Engineer: The starting design is a nanobody against a glutaredoxin domain-containing protein from Candidatus Schekmanbacteria.

Target sequence: MNYDGILFLLRNDKKFCPNCEELRSIWLQNNLSKKIEIKHIDWEDRSEVIKALGEKGCPQFQILTDDKIPGIEVKEYNRNRYLTSVYDISLWWNKKYGAPVRASKE

Starting nanobody: QVQLQESGGGLVQAGGSLRLSCAGSGRLSGIFLMAWFRQAPGKEREFVSSISSLGNNTVYRDSVKGRFTIARDNAANAVYLQMNSLKPEDTAVYYCAAWESGSKYLYWGQGTQVTVSS

This is the structural model for those sequences.
Amino acid sequence: MNYDGILFLLRNDKKFCPNCEELRSIWLQNNLSKKIEIKHIDWEDRSEVIKALGEKGCPQFQILTDDKIPGIEVKEYNRNRYLTSVYDISLWWNKKYGAPVRASKE
Amino acid sequence: QVQLQESGGGLVQAGGSLRLSCAGSGRLSGIFLMAWFRQAPGKEREFVSSISSLGNNTVYRDSVKGRFTIARDNAANAVYLQMNSLKPEDTAVYYCAAWESGSKYLYWGQGTQVTVSS
């Protein structure tokens, strides 16, 4: 297993996702490309993320490890564990890798 | 509490270049992303390009990739859009925007007109 998780981000051709770009900044700044795979989702075709995680929003972060981090409410769909808020995703990354946490919850 | 001021717009022939500037002032702590949007008459405002506060994440609308370059000057608290190989389809009012982390606030400048003649 090469990745600890999959980050689903909206491709910014037709719709802009600032939350996605905030997470991409953290991912780049903290050299997470060897730990976290990014998959881009087109605005018109959300089928991959819906099939994996059961809902169409972006960003979403699928957890591939067994880690449990107190204070983070992990969602589940077909045994896939995932997070949907930038705060929770950045907190998970902070506890796992020391990456910065978003300054406040949405 | 954040003020954005665009400049650099104008009239240019197709194939030409313009450089837009966006100067930010006020309480800039917490701004994580700055961007350019544009709006042509009768159309919705559309994303053009963005840059993270560190300058390490740039994003471009596909139709401008290779022609437009976004850059940041941290000392000047400014963001620039270099627009090359301009086409009549690029004619629009260009707006600077900024997002504050943990806030619903999205700040806009007043816009600068870019007109590309064929």
């Amino acid at each position: 297993m090469n990745y600890d998780g999959i980050l689903f981000l909206l491709r910014n051709d037709k719709k802009f996702c600032p939350n996605c770009e905030e997470l991409r900044s953290i991912w780049l700044q903290n050299n997470l490309s060897k730990k976290i795979e990014i998959k881009h989702i087109d605005w018109e075709d959300r089928s991959e993320v819906i099939k994996a995680l059961g809902e169409k929003g972006c960003p979403q972060f699928q957890i591939l490890t067994d880690d449990k981090i107190p204070g983070i409410e992990v969602k589940e769909y077909n045994r896939n564990r995932y997070l949907t808020s930038v705060y929770d995703i950045s907190l998970w990354w902070n506890k796992k890798y020391g990456a910065p946490v978003r300054a406040s919850k949405e | 509490q954040v003020q954005l001021q665009e400049s650099g717009g104008g009239l240019v022939q197709a194939g030409g270049s313009l450089r837009l500037s966006c100067a930010g002032s006020g309480r800039l702590s917490g701004i994580f992303l700055m961007a350019w949007f544009r709006q042509a008459p009768g159309k919705e405002r559309e994303f053009v390009s963005s840059i993270s506060s560190l300058g390490n994440n740039t994003v471009y609308r596909d139709s401008v990739k290779g022609r437009f370059t976004i850059a940041r000057d941290n000392a000047a608290n400014a963001v620039y859009l270099q627009m090359n190989s301009l086409k009549p389809e690029d004619t629009a009012v260009y707006y600077c925007a900024a997002w504050e982390s943990g806030s619903k606030y999205l700040y806009w400048g007043q816009g600068t007109q870019v007109t590309v003649s064929s």

Numbering runs sequentially along each chain. How does the binder sit?

Analyst: Every structure and change in binding here is computed, not measured. The binder's Leu33, Phe37, Phe47, Ser50 and Trp99 surround Phe16 in a target loop. Its Phe32 lies against the target's helical Pro18 and Glu22, while CDR2 reaches Glu21 and Gln29.

Engineer: Will changing the binder's leucine 106 to tryptophan let it engage the target more strongly?

Analyst: Yes, more strongly, by prediction. In CDR3, Leu106 has no lasting contact, whereas tryptophan reaches the target's Phe16 and Pro18. Its broad ring probably suits this nonpolar patch, although the binder's Phe37 and Trp99 lose touch with Phe16. The change is kept.

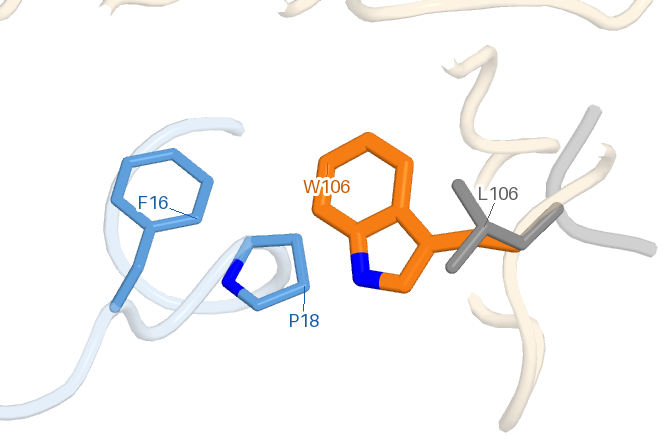
Leucine 106 to tryptophan beside the target's Phe16 and Pro18, with the old side chain gray, the new one orange and target residues blue. These views use one predicted model apiece and draw its polar contacts as dashes; the text goes by what most predictions agree on, which may be fewer bonds.

Engineer: True or false: serine 101 to valine weakens predicted binding.

Analyst: True, severely. This CDR3 serine hydrogen-bonds to the target's Glu22 and the backbone of its Ala103. Valine has no hydroxyl for such bonds, which may be why the mutant has no reliable pose.

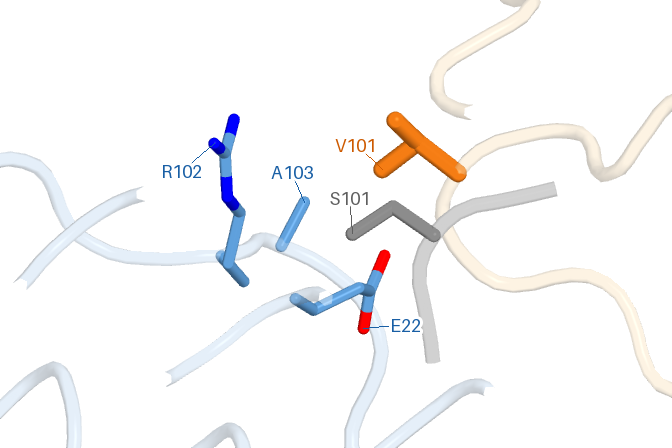
Serine 101 to valine, with the target's Glu22, Arg102 and Ala103.

Engineer: Is glycine 55 to asparagine tolerated without loss of predicted affinity?

Analyst: Yes, and predicted affinity even improves. Gly55 in CDR2 has no steady partner, while asparagine rests against the target's Gln29, a plausible polar match. The binder's Asn56 loses its hydrogen bond to Gln29, but its Trp99 gains one to the target's Asn19, and its Leu54 meets the target's Arg102, so the benefit may be partly indirect. This becomes the best design so far.

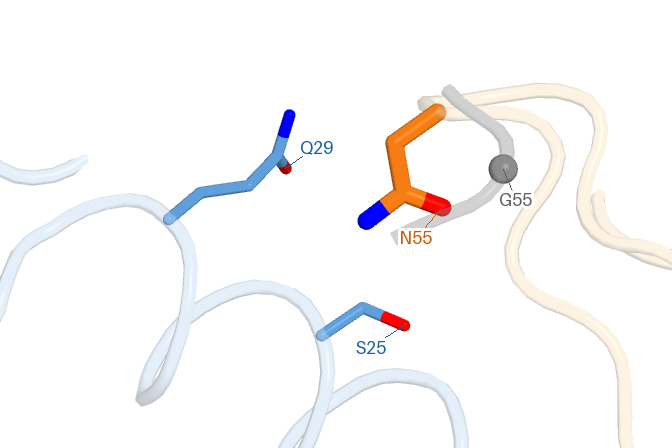
Glycine 55 to asparagine, with the target's Ser25 and Gln29.

Engineer: Does leucine 33 to aspartate make the binder less effective in the model?

Analyst: Yes, far less. Leu33 in CDR1 nestles against the target's Phe16 and Pro18, and no convincing pose emerges with aspartate. Burying a charge against those nonpolar rings is likely costly.

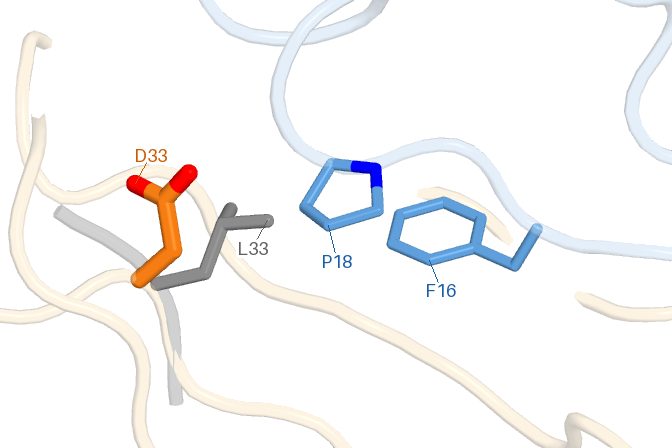
Leucine 33 to aspartate, overlaid on the earlier design's pose, with the target's Phe16 and Pro18.

Engineer: Will serine 101 to lysine strengthen the modelled binding?

Analyst: No, predicted binding is much weaker. Serine's bonds to the target's Glu22 and Ala103 give way to an uncertain pose. Lysine's charge could complement Glu22, but its long chain probably does not fit where a hydroxyl does.

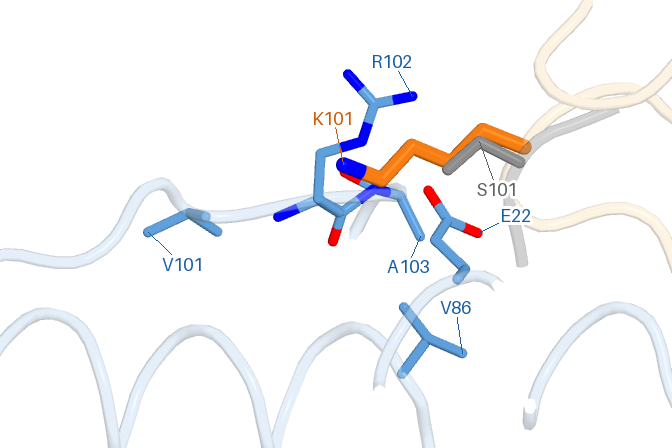
Serine 101 to lysine, overlaid on the earlier design's pose, with the target's Glu22, Val86, Val101, Arg102 and Ala103.

Engineer: True or false: serine 103 to glycine makes a weaker binder in the model.

Analyst: False, it is predicted to be stronger. Both residues hydrogen-bond through their backbone to the target's Asn19, so contacts do not explain the gain. Glycine may let CDR3 bend more comfortably. The change carries forward.

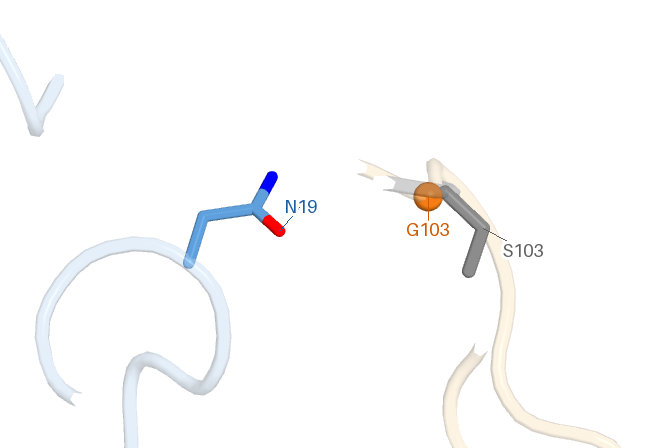
Serine 103 to glycine, with the target's Asn19.

Engineer: Does predicted affinity survive tyrosine 105 to serine?

Analyst: Yes, it is expected to stay about the same. Neither residue at this CDR3 position touches the target consistently, so the ring seems dispensable. With nothing gained, the best design so far keeps Tyr105.

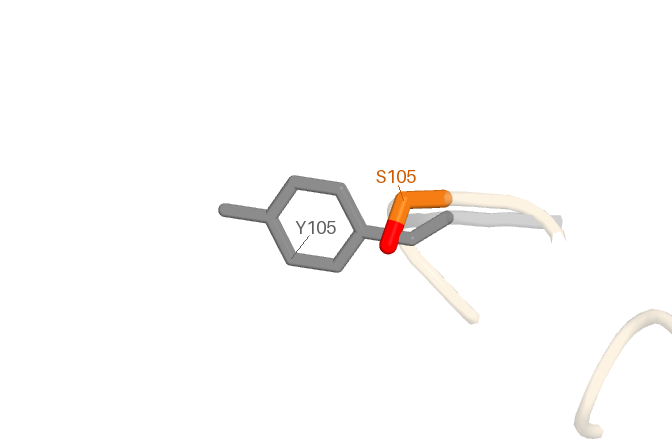
Tyrosine 105 to serine, with no target residue close enough to draw.

Engineer: Does serine 101 to glutamate leave the binder less effective, as modelled?

Analyst: Yes, by a wide margin. The bond to the target's Ala103 backbone survives, but the one to Glu22 is replaced by two negative charges close together, which presumably repel. The binder's Trp99 also loses the target's Asn19, and new CDR2 contacts do not compensate.

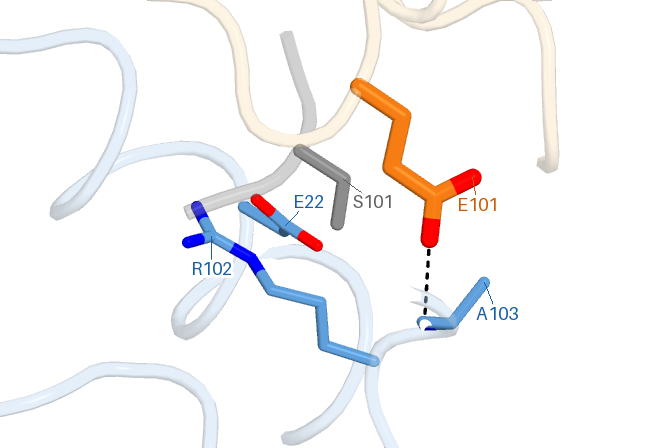
Serine 101 to glutamate, with the target's Glu22, Arg102 and Ala103.

Engineer: Will serine 101 to aspartate give tighter predicted engagement?

Analyst: No, the computed binding is far weaker, with no dependable pose. Though shorter than glutamate, aspartate still offers the target's Glu22 a like charge where serine offers a hydrogen-bond donor.

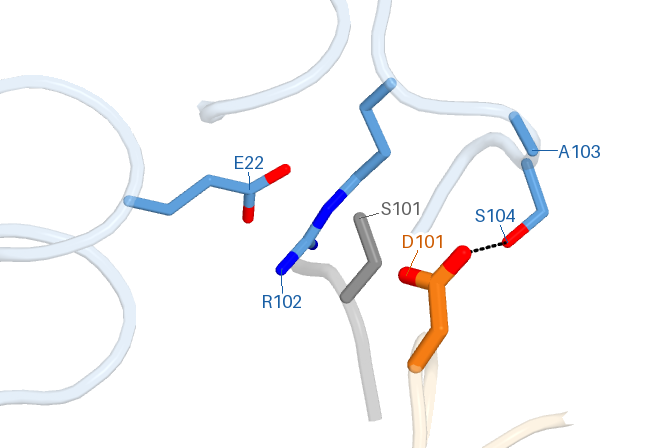
Serine 101 to aspartate, with the target's Glu22, Arg102, Ala103 and Ser104.

Engineer: True or false: glycine 103 to methionine lowers predicted affinity.

Analyst: True, sharply. The backbone bond to the target's Asn19 persists, so again contacts give no explanation. With glycine ahead of serine and methionine far behind, this spot in the loop seems to favor minimal bulk.

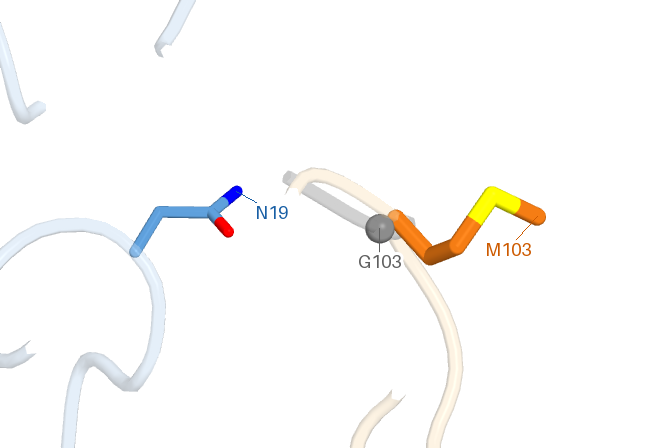
Glycine 103 to methionine, with the target's Asn19.

Engineer: Is asparagine 57 to glycine tolerated in the predictions?

Analyst: Yes, with predicted affinity essentially unchanged. Asn57 in CDR2 bonds to the target's Glu21 in the starting design, but has no stable contact in the best design so far. Glycine has none either, and the change is not adopted.

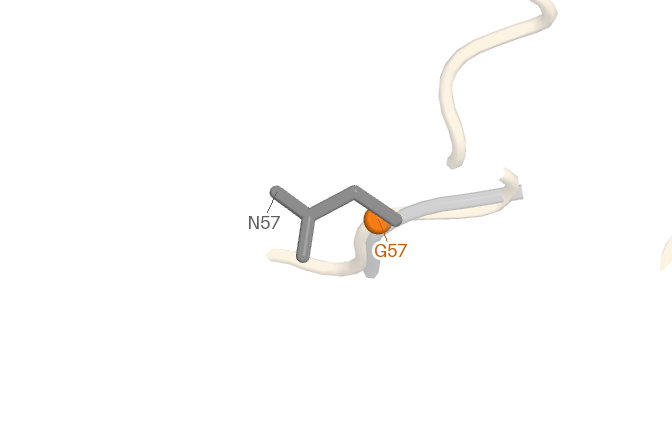
Asparagine 57 to glycine, with no target residue near enough to show.

Engineer: Does glycine 102 to leucine render the modelled binder less effective?

Analyst: Yes, much less. The backbone of Gly102 in CDR3 hydrogen-bonds to the target's Glu22, while the leucine mutant cannot be placed with confidence. A side chain may crowd this close approach or strain the loop.

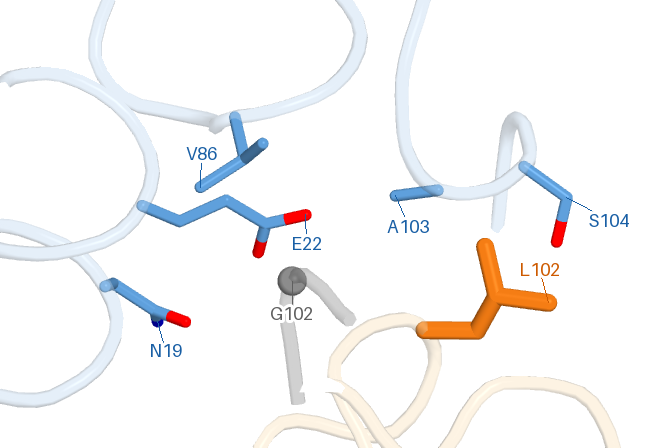
Glycine 102 to leucine, overlaid on the earlier design's pose, with the target's Asn19, Glu22, Val86, Ala103 and Ser104.

Engineer: Will glycine 102 to aspartate improve the predicted hold on the target?

Analyst: No, it is predicted to be far weaker. Aspartate keeps the backbone bond to the target's Glu22, touches its Ser85, Val86 and Ala103, and bonds to the backbone of its Val86 and Tyr87. These extra contacts do not explain the loss. As with leucine, the position may need glycine's small size or flexibility.

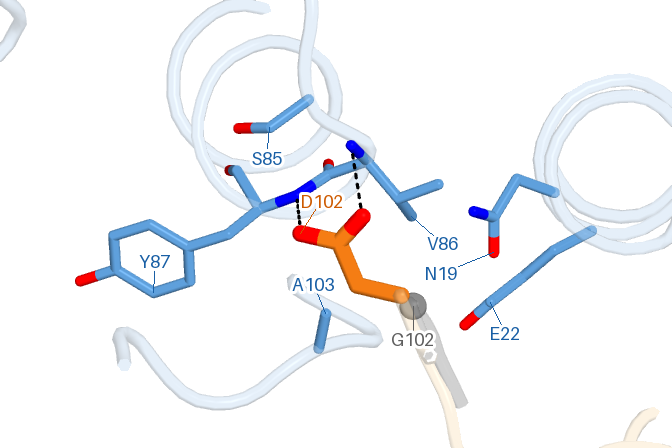
Glycine 102 to aspartate, with the target's Asn19, Glu22, Ser85, Val86, Tyr87 and Ala103.

Engineer: True or false: phenylalanine 32 to asparagine weakens the computed binding.

Analyst: True, greatly. The CDR1 ring lies against the target's Glu21 and Glu22, and the mutant has no trustworthy pose. Even glutamates have nonpolar stems, which a broad ring probably covers better than a small amide.

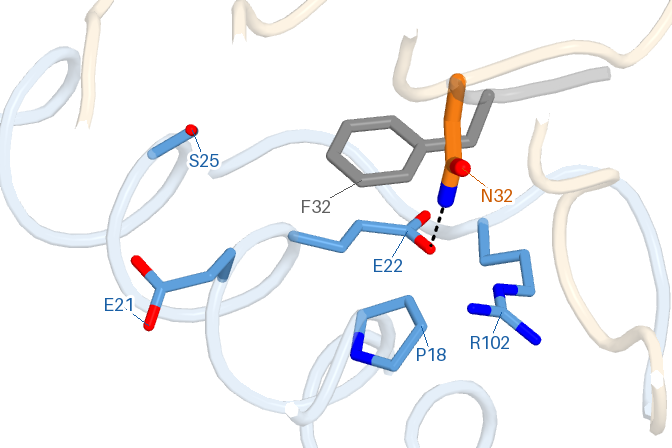
Phenylalanine 32 to asparagine, with the target's Pro18, Glu21, Glu22, Ser25 and Arg102.

Engineer: Can the binder take serine 101 to asparagine without losing predicted affinity?

Analyst: No, predicted affinity drops steeply. Asparagine still touches the target's Glu22 and Ala103 but makes neither of serine's hydrogen bonds. Being polar and neutral appears insufficient without the right geometry.

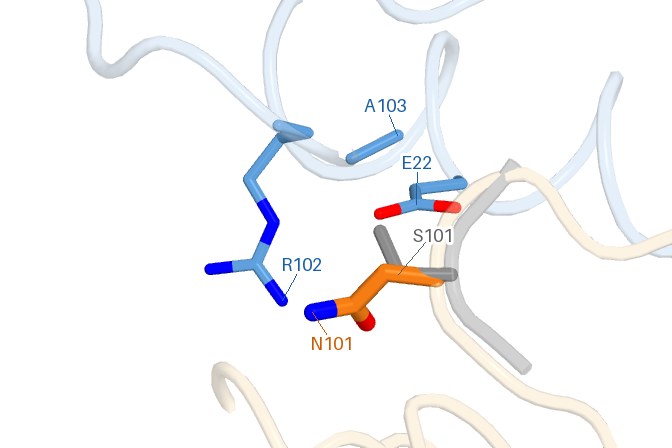
Serine 101 to asparagine, with the target's Glu22, Arg102 and Ala103.

Engineer: Does serine 101 to arginine reduce the binder's modelled effectiveness?

Analyst: Yes, drastically. No credible pose replaces the one in which serine bridges the target's Glu22 and Ala103. As with lysine, bulk probably outweighs any attraction to Glu22.

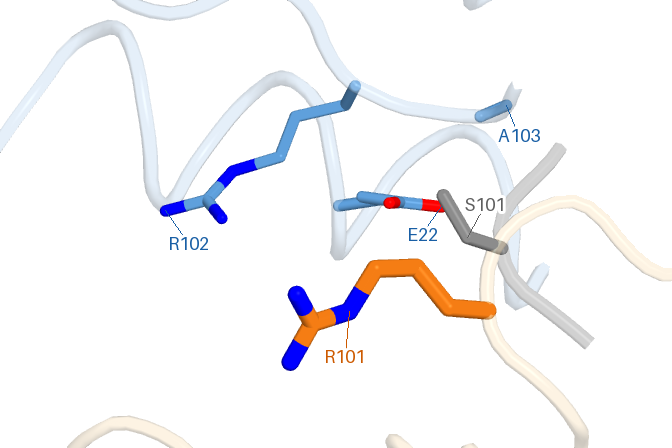
Serine 101 to arginine, with the target's Glu22, Arg102 and Ala103.

Engineer: Which design comes out best overall?

Analyst: The one combining leucine 106 to tryptophan, glycine 55 to asparagine and serine 103 to glycine. It is predicted to bind far better than the start, with a confidently modelled interface.

Final nanobody: QVQLQESGGGLVQAGGSLRLSCAGSGRLSGIFLMAWFRQAPGKEREFVSSISSLNNNTVYRDSVKGRFTIARDNAANAVYLQMNSLKPEDTAVYYCAAWESGGKYWYWGQGTQVTVSS

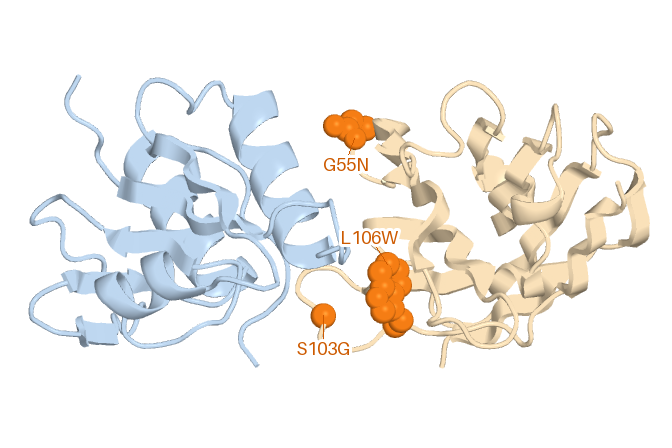
The final complex, with the target pale blue, the binder pale orange and side chains that differ from the start as orange spheres.

Engineer: So what does this target want from a binder?

Analyst: The predictions favor nonpolar cover for the target's Phe16 and Pro18 from the binder's Leu33 and Trp106, and the binder's Phe32 ring across Glu21 and Glu22. The binder's Phe47, Ser50 and Val59 also meet Phe16, and its Glu44 forms a salt bridge with the target's Lys15, though no mutant tests these.

In CDR3, they favor serine at 101, bonding to the target's Glu22 and Ala103, and glycines at 102 and 103, whose backbones bond to Glu22 and Asn19. In CDR2, asparagine at 55 suits the target's Gln29, while binder positions 57 and 105 each tolerate a smaller residue. The predictions argue against a negative charge at 33, a small polar residue at 32, and added bulk at 101 to 103, even when it brings more contacts.